Engineer: The surface this binder covers mixes hydrophobic and charged side chains from the helices, strands and loops of a DUF6957 domain-containing protein from Pseudomonadaceae.

The target sequence is: MSQQTARLALLQAPGTAMIGHQLTNAHAIELIAEGFPGRHFCLVRDWIWVDLALPEAVREELNRIPLLPVMLYANCVVTDSLGRFGEGDWVRSTPLVSFTHGCFFETHDTVYALLGHGVRKRAELSAMVKIFRVERE

The starting design, a 90-residue minibinder, is: GRVVVPFPLEEMGEVIFVLSERFKAAAKSEPKIKRVGERVNIEKGTVSLIFDFDSKEKVWELVKEVMSSKSLPENTKEIILNRFKYFLGI

Predicted complex (target, then binder):
């Protein structure tokens, strides 16, 4: 299965609406700096909250640390603090550590600010692993 | 130093991907491990764990600690341990 095929399957899957926040880019960055000092961040639009389906043994491994079985896919990066992705690129996160203020999707690597509205879907972890983007150098 | 440890994507992708998060969490308290990451290569059919480190011995200790898990099948843990031994040169 190609990466493009896995992406299209996720994009075509049924989902439910999730209401987001209408923060400006600058305000989102200010709030991240206050709440997540020193953390790398990525502002995104057109995002998908993905509830993961995964094997029991794998779920038990994930549960040994405070991770939730949720990943993010976003069609549109607005800005990435590390320059890993350009404006308009898509991105896929690693599993969720915490979700705060209704818009800050924290992972081990990045705090994603979920701007505007999105959708909620369910997908297999195996499919999400295949959806990846090579970071810019 | 740096090590890249590849695994078969179709058979082990889910477990390796979650273990990368376990390794990231465990490495936060180990200053000799600078970065833990993962890479997927669909064309080669691999998912790889990537460690940047100052001490390969500390990487090995961390891998053994995480592989003490009772939730993973023993043959899966053996495969992972053997690959880390090989690629670390232990």
């Amino acid at each position: 299965m190609s990466q493009q095929t896995a992406r299209l399957a996720l994009l075509q899957a049924p989902g439910t609406a999730m209401i987001g926040h209408q923060l400006t880019n600058a305000h989102a960055i200010e709030l991240i700096a206050e709440g997540f000092p020193g953390r790398h961040f990525c502002l995104v639009r057109d995002w998908i909250w993905v509830d993961l389906a995964l094997p029991e043994a794998v779920r038990e491994e994930l549960n040994r640390i405070p991770l939730l079985p949720v990943m993010l896919y976003a069609n549109c990066v607005v800005t990435d603090s590390l320059g890993r992705f350009g404006e308009g690129d898509w991105v896929r996160s690693t599993p969720l550590v915490s979700f705060t203020h209704g818009c800050f999707f924290e992972t081990h690597d990045t705090v994603y600010a979920l701007l505007g509205h999105g959708v909620r879907k369910r997908a297999e972890l195996s499919a999400m692993v295949k959806i990846f983007r090579v970071e810019r150098e | 130093g740096r090590v890249v440890v590849p695994f078969p994507l179709e058979e082990m992708g889910e477990v390796i991907f979650v273990l990368s998060e376990r390794f990231k969490a465990a490495a936060k308290s180990e200053p000799k491990i600078k970065r833990v990451g993962e890479r997927v290569n669909i064309e080669k059919g691999t998912v790889s764990l990537i460690f940047d480190f100052d001490s390969k011995e500390k990487v090995w200790e961390l891998v053994k600690e995480v592989m003490s898990s009772k939730s993973l099948p023993e043959n899966t843990k053996e495969i992972i341990l053997n690959r880390f031994k090989y690629f670390l040169g232990i």

Analyst: The structures are computed rather than measured, so every effect on binding is a prediction. Each step mutates the binder and is compared with the baseline, the best design so far.

Engineer: What do V15I and E21R do in helix 1? V15 grazes the target's V58, while E21 lies against its L67, T94 and P95 and hydrogen-bonds to H108.

Analyst: The variant is expected to be a much weaker binder. It has no reliable placement on the target, so its contacts can't be read. A long, positive arginine may fit the glutamate's site poorly, but either mutation could be responsible.

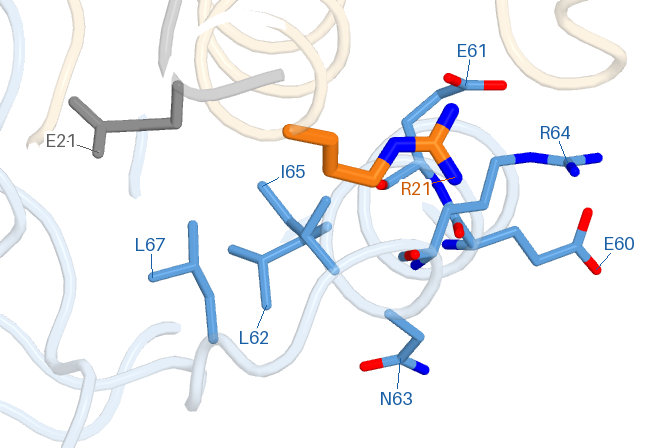
E21R, overlaid on the earlier design's pose, with the old side chain gray, the new one orange and target residues including E61, I65 and L67 blue. The close-ups each come from a single predicted structure, whose polar contacts are dashed; some don't hold up in repeat predictions, and the text doesn't count them.

Engineer: What about S71K with N82A? The binder's loop residue S71 touches target E60 and hydrogen-bonds to E61; N82, in binder helix 3, has no lasting contact.

Analyst: Predicted binding is about the same, so the baseline stays. Neither new residue holds onto the target, and the binder shifts, losing its E10 salt bridge to target K130. Those contacts seem dispensable here.

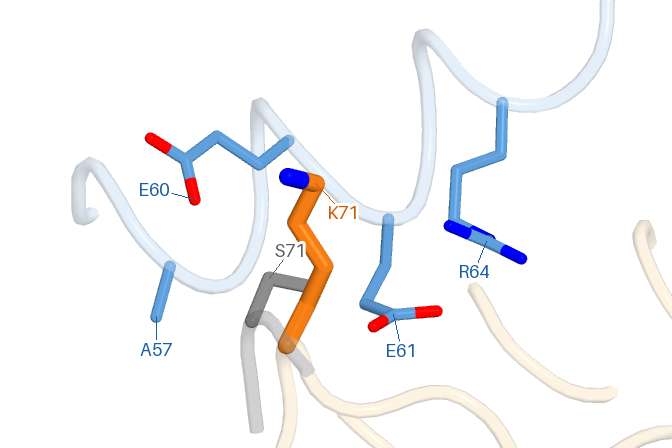
S71K beside target A57, E60, E61 and R64.

Engineer: I42 sits in a binder loop, against the target's Q3, K130 and F132. How does I42E fare?

Analyst: This design is expected to be a much stronger binder and becomes the baseline. E42 meets target S2 and hydrogen-bonds to the backbone of Q3. A polar group probably suits the target's N-terminus better than isoleucine, whose side chain cannot hydrogen-bond. The gain comes despite binder K24 losing its salt bridge to target D109.

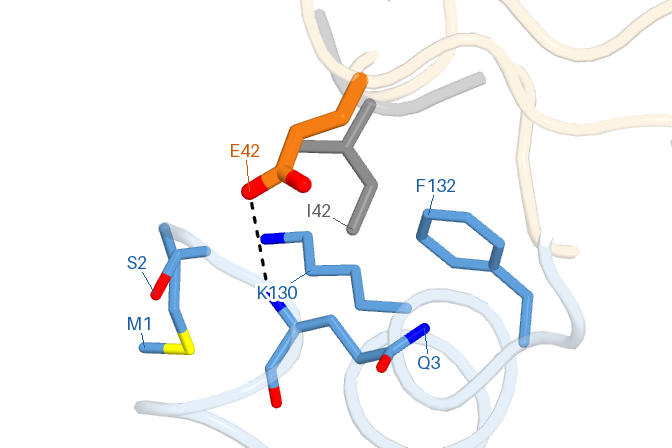
I42E with target M1, S2, Q3, K130 and F132.

Engineer: And A25Y with K70S? A25, in helix 1, only brushes target I65 and H108, and the binder's loop residue K70 has no stable partner.

Analyst: A stronger binder is expected, and both mutations carry forward. Y25 rests against target I65 and P66, while S70 hydrogen-bonds to target E61. The ring plausibly covers hydrophobic surface that alanine can hardly reach, and serine may secure the loop, but their contributions can't be separated.

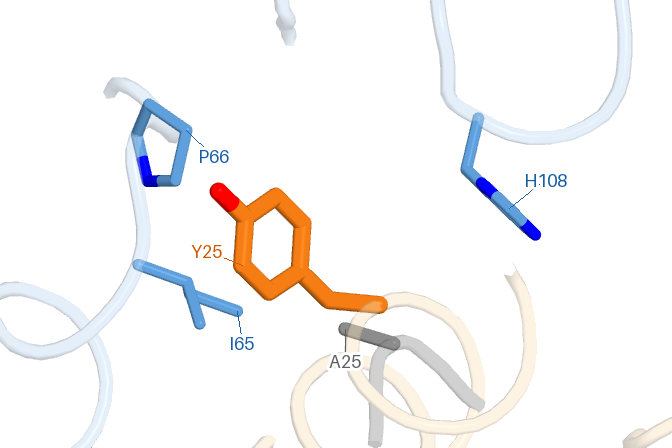
A25Y near target I65, P66 and H108.

Engineer: How about R39K and L72M? R39, in strand 2, makes no regular contact, and the loop's L72 leans on target E61.

Analyst: Expected binding is essentially unchanged, and neither is kept. K39 just reaches target F132, and M72 lies against target A57 instead, apparently trading one modest contact for another.

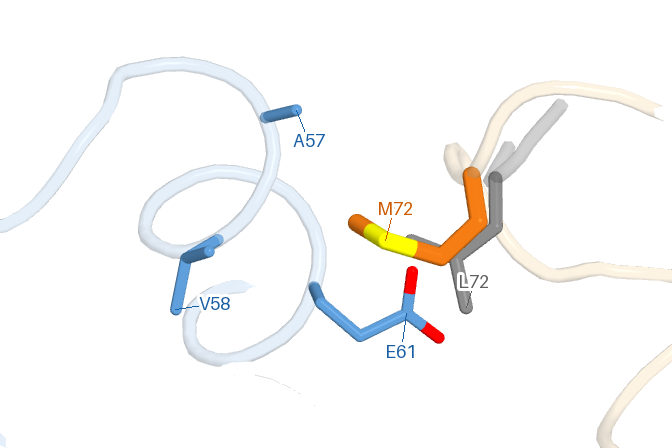
L72M alongside target A57, V58 and E61.

Engineer: This step pairs V18W with E21I in helix 1. V18 nestles among target V58, E61 and L62, and E21 touches target L67 and P95. What happens?

Analyst: The pair is expected to make a much weaker binder, with no dependable bound arrangement to inspect. Tryptophan may be too large for valine's space, and isoleucine removes a charged group, but neither explanation is isolated.

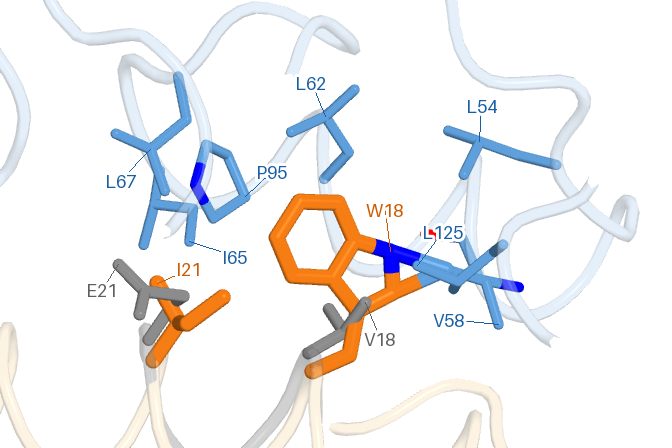
V18W and E21I with target residues including V58, L62, L67 and P95.

Engineer: What follows from G13V and V40K? G13, in helix 1, lightly contacts target V129, and V40, in strand 2, sits against target F132.

Analyst: The prediction is a much weaker binder. V13 presses on target V129, while K40 touches target V129 and F132 and brings its positive charge near the target's R92. Charge repulsion, crowding at binder position 13, or both could be the cause.

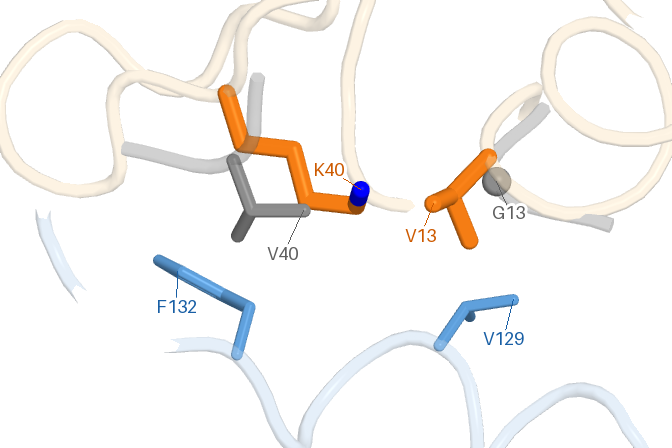
V40K and G13V beside target V129 and F132.

Engineer: Take F17D with R22K, both in helix 1. F17 contacts target M71, R92, T94, P95, L125 and V129. R22 forms a salt bridge with target E61 and lies along R64 and I65.

Analyst: That variant is expected to bind far more weakly. D17 gains a salt bridge to target R92 and still touches V129, but the ring's broad coverage is gone. K22 preserves the bridge to target E61, so the lost hydrophobic packing at binder position 17 is the likelier cause.

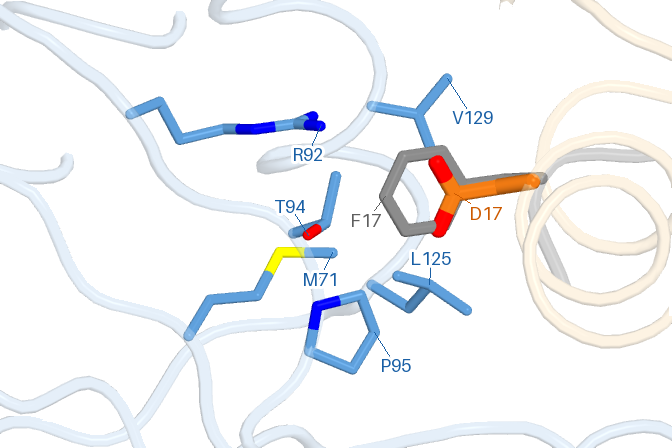
F17D among target M71, R92, T94, P95, L125 and V129.

Engineer: What does S29M do? That helix 1 serine has no persistent target contact.

Analyst: It leaves predicted binding about level and isn't adopted. Methionine finds no partner either, suggesting the position lies outside the interface.

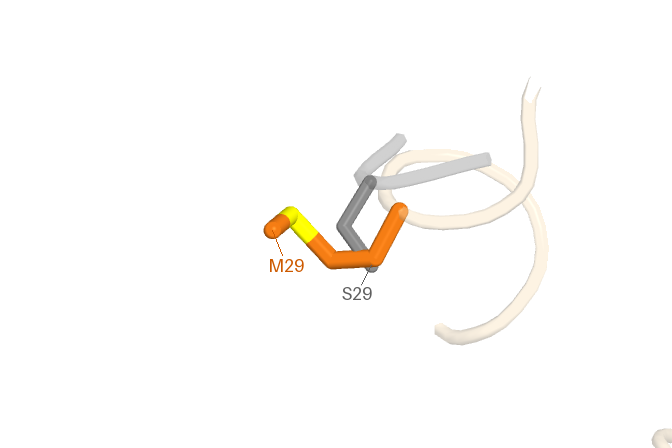
S29M, with no target residue close enough to draw.

Engineer: And K24N? In the current baseline, this helix 1 lysine touches target H108 and again has its salt bridge with D109.

Analyst: A comparable binder is expected, so the baseline holds. N24 keeps the contact with target H108 but not the bridge, which implies that this charge pair adds little overall.

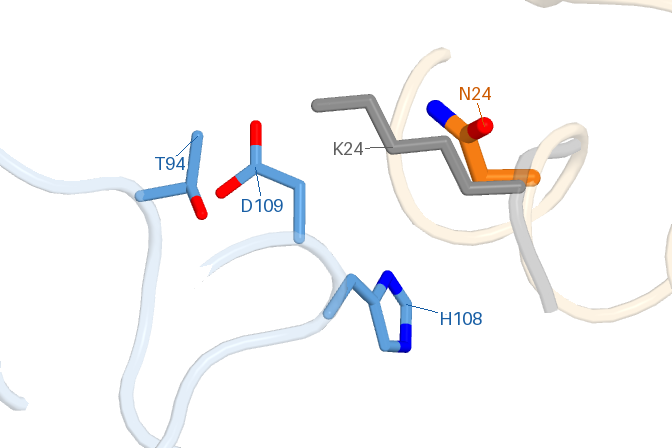
K24N near target T94, H108 and D109.

Engineer: Suppose E21D comes with R22K. E21 rests on target L67 and P95, while R22 pairs with target E61 and touches R64 and I65.

Analyst: Little change in binding is predicted, and neither carries forward. D21 touches target L67 and hydrogen-bonds to H108; K22 retains the bridge to target E61. Conserving both charges probably helps. Tolerance of R22K here also points to F17D as the source of the earlier loss.

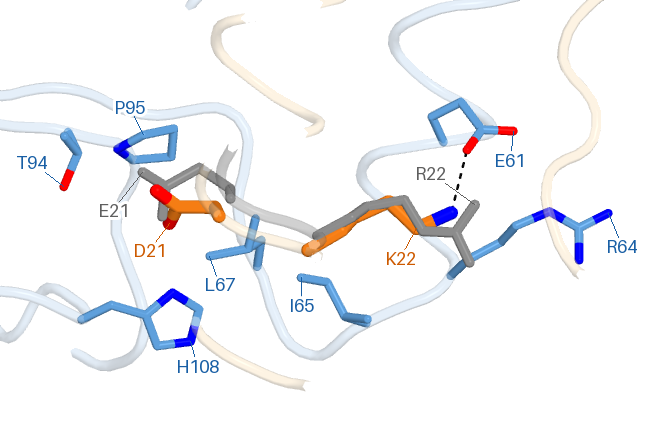
E21D and R22K with target residues including E61, I65, L67 and H108.

Engineer: What about G13W alone, replacing the glycine that skims target V129?

Analyst: It is expected to be a much weaker binder. W13 reaches target V129, K130 and F132, but binder E10 loses its bridge to target K130, and binder E14 leaves target V58. Bulk here probably keeps helix 1 from seating closely, which would fit the G13V variant too.

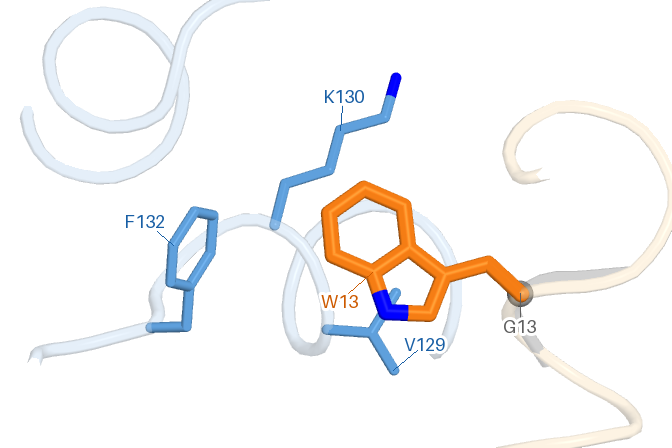
G13W against target V129, K130 and F132.

Engineer: E10, in binder helix 1, makes that salt bridge with target K130. How does E10D compare?

Analyst: Modelled binding stays much the same, and E10 remains. The shorter aspartate still reaches target K130, so either acid seems to serve.

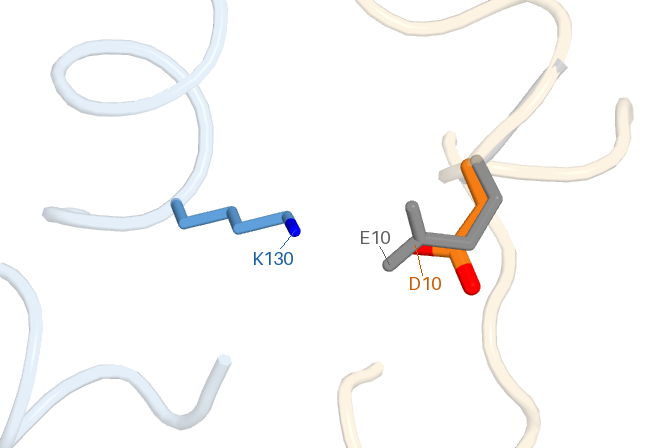
E10D beside target K130.

Engineer: Consider E14W with V40I. E14, in helix 1, lies across target P55, V58, L125 and S126 and hydrogen-bonds to the S126 backbone, close to the acidic E124. Binder V40 contacts target F132.

Analyst: A much weaker binder is expected. W14 keeps only target V58 and loses the hydrogen bond. I40 retains target F132 and adds V129, while binder E42 loses packing at the target's N-terminus. The tryptophan looks more responsible, though it isn't isolated.

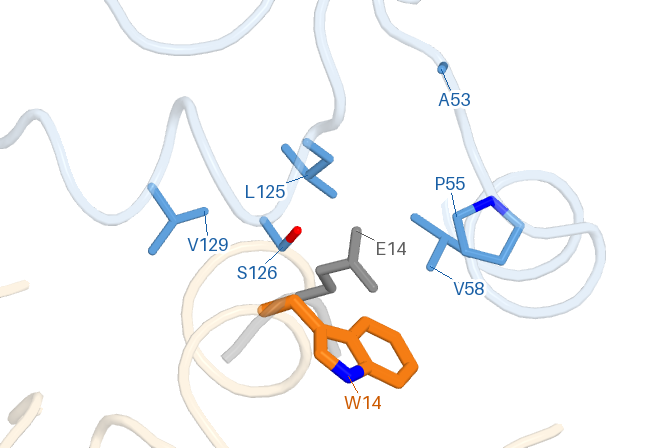
E14W with target residues including P55, V58, L125 and S126.

Engineer: What of K24A with V47I? K24 has its contacts with target H108 and D109, and V47, in binder strand 3, has no consistent partner.

Analyst: Together they are expected to give a stronger binder, which becomes the baseline. A24 only grazes target H108, and I47 just brushes target V129. These contacts don't explain the gain, and neither mutation can take the credit alone.

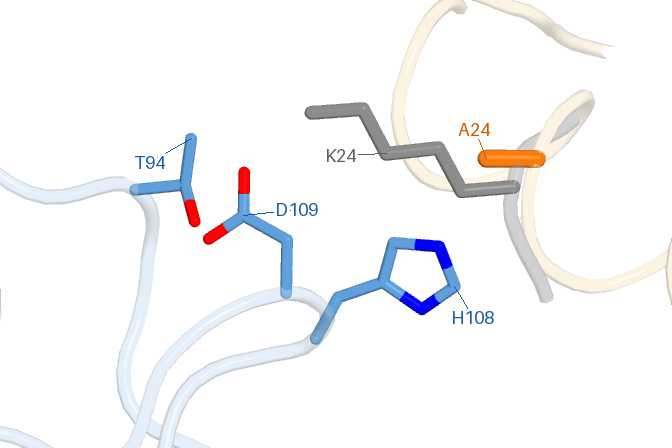
K24A near target T94, H108 and D109.

Engineer: How do V18H and R22H fare? V18 sits among target V58, E61 and L62, and R22 has its salt bridge to target E61.

Analyst: Predicted binding is far weaker. H18 keeps the same neighbors, while H22 replaces the salt bridge with a hydrogen bond to the backbone of target E61. A polar ring in a largely hydrophobic site may be costly, as may losing the charge pair.

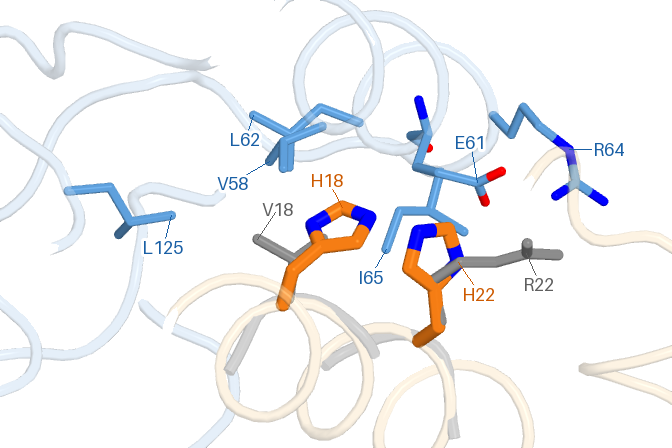
R22H and V18H with target residues including V58, E61, L62 and I65.

Engineer: And E14Y with S71K? E14 spans target P55, V58, L125 and S126, with its bond to the S126 backbone. Binder S71 now hydrogen-bonds to target E60 and R64 and shares a backbone hydrogen bond with E61.

Analyst: This variant is expected to be a weaker binder. Y14 keeps the packing but lacks the hydrogen bond, and K71 keeps only the backbone bond with target E61. Both aromatic replacements at binder position 14 lose the bond to target S126, suggesting it matters. S71K was tolerated earlier, but it has more to lose in this baseline.

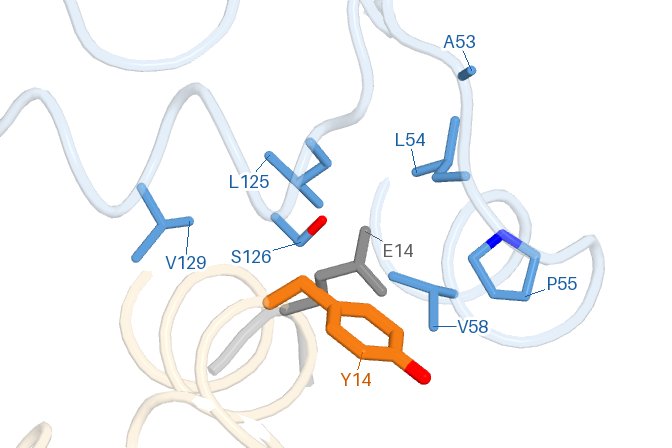
E14Y with target residues including P55, V58, L125 and S126.

Engineer: Which design comes out best overall?

Analyst: The one carrying K24A, A25Y, I42E, V47I and K70S. It is expected to be a much stronger binder than the start, and its interface is modelled with confidence.

Its sequence is: GRVVVPFPLEEMGEVIFVLSERFAYAAKSEPKIKRVGERVNEEKGTISLIFDFDSKEKVWELVKEVMSSSSLPENTKEIILNRFKYFLGI

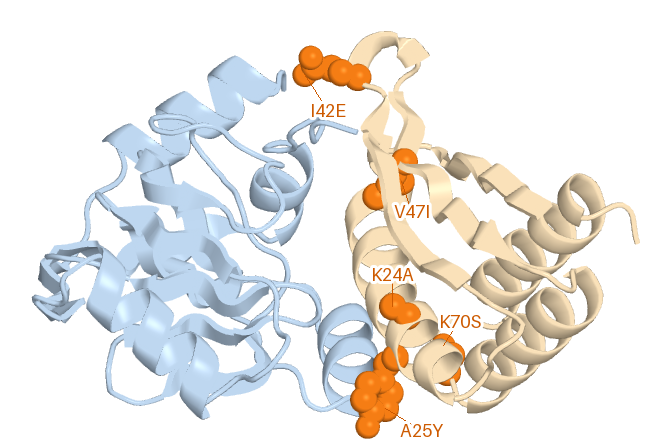
The whole final complex, with the target pale blue, the binder pale orange and the side chains that differ from the start as orange spheres.

Engineer: So what does this target want from a binder?

Analyst: The predictions favor a closely seated helix 1, with glycine at 13, phenylalanine at 17 over the target's M71, P95, L125 and V129, and a compact hydrophobic residue at 18. Around these, they favor glutamate at 14 for the target's S126 backbone, an acid at 21, and arginine or lysine at 22 for target E61. Valine at binder position 40 covers target F132.

At the edges, the clearest predicted gain is glutamate at 42, facing the target's N-terminus. Tyrosine at 25 with serine at 70 is favored as a pair, as is alanine at 24 with isoleucine at 47. The predictions argue against bulk at 13 and aspartate at 17. Less certainly, because the mutations come in pairs, they also disfavor aromatic rings at 14 or 18, arginine or isoleucine at 21, histidine at 22, and a positive charge at 40 near the target's R92.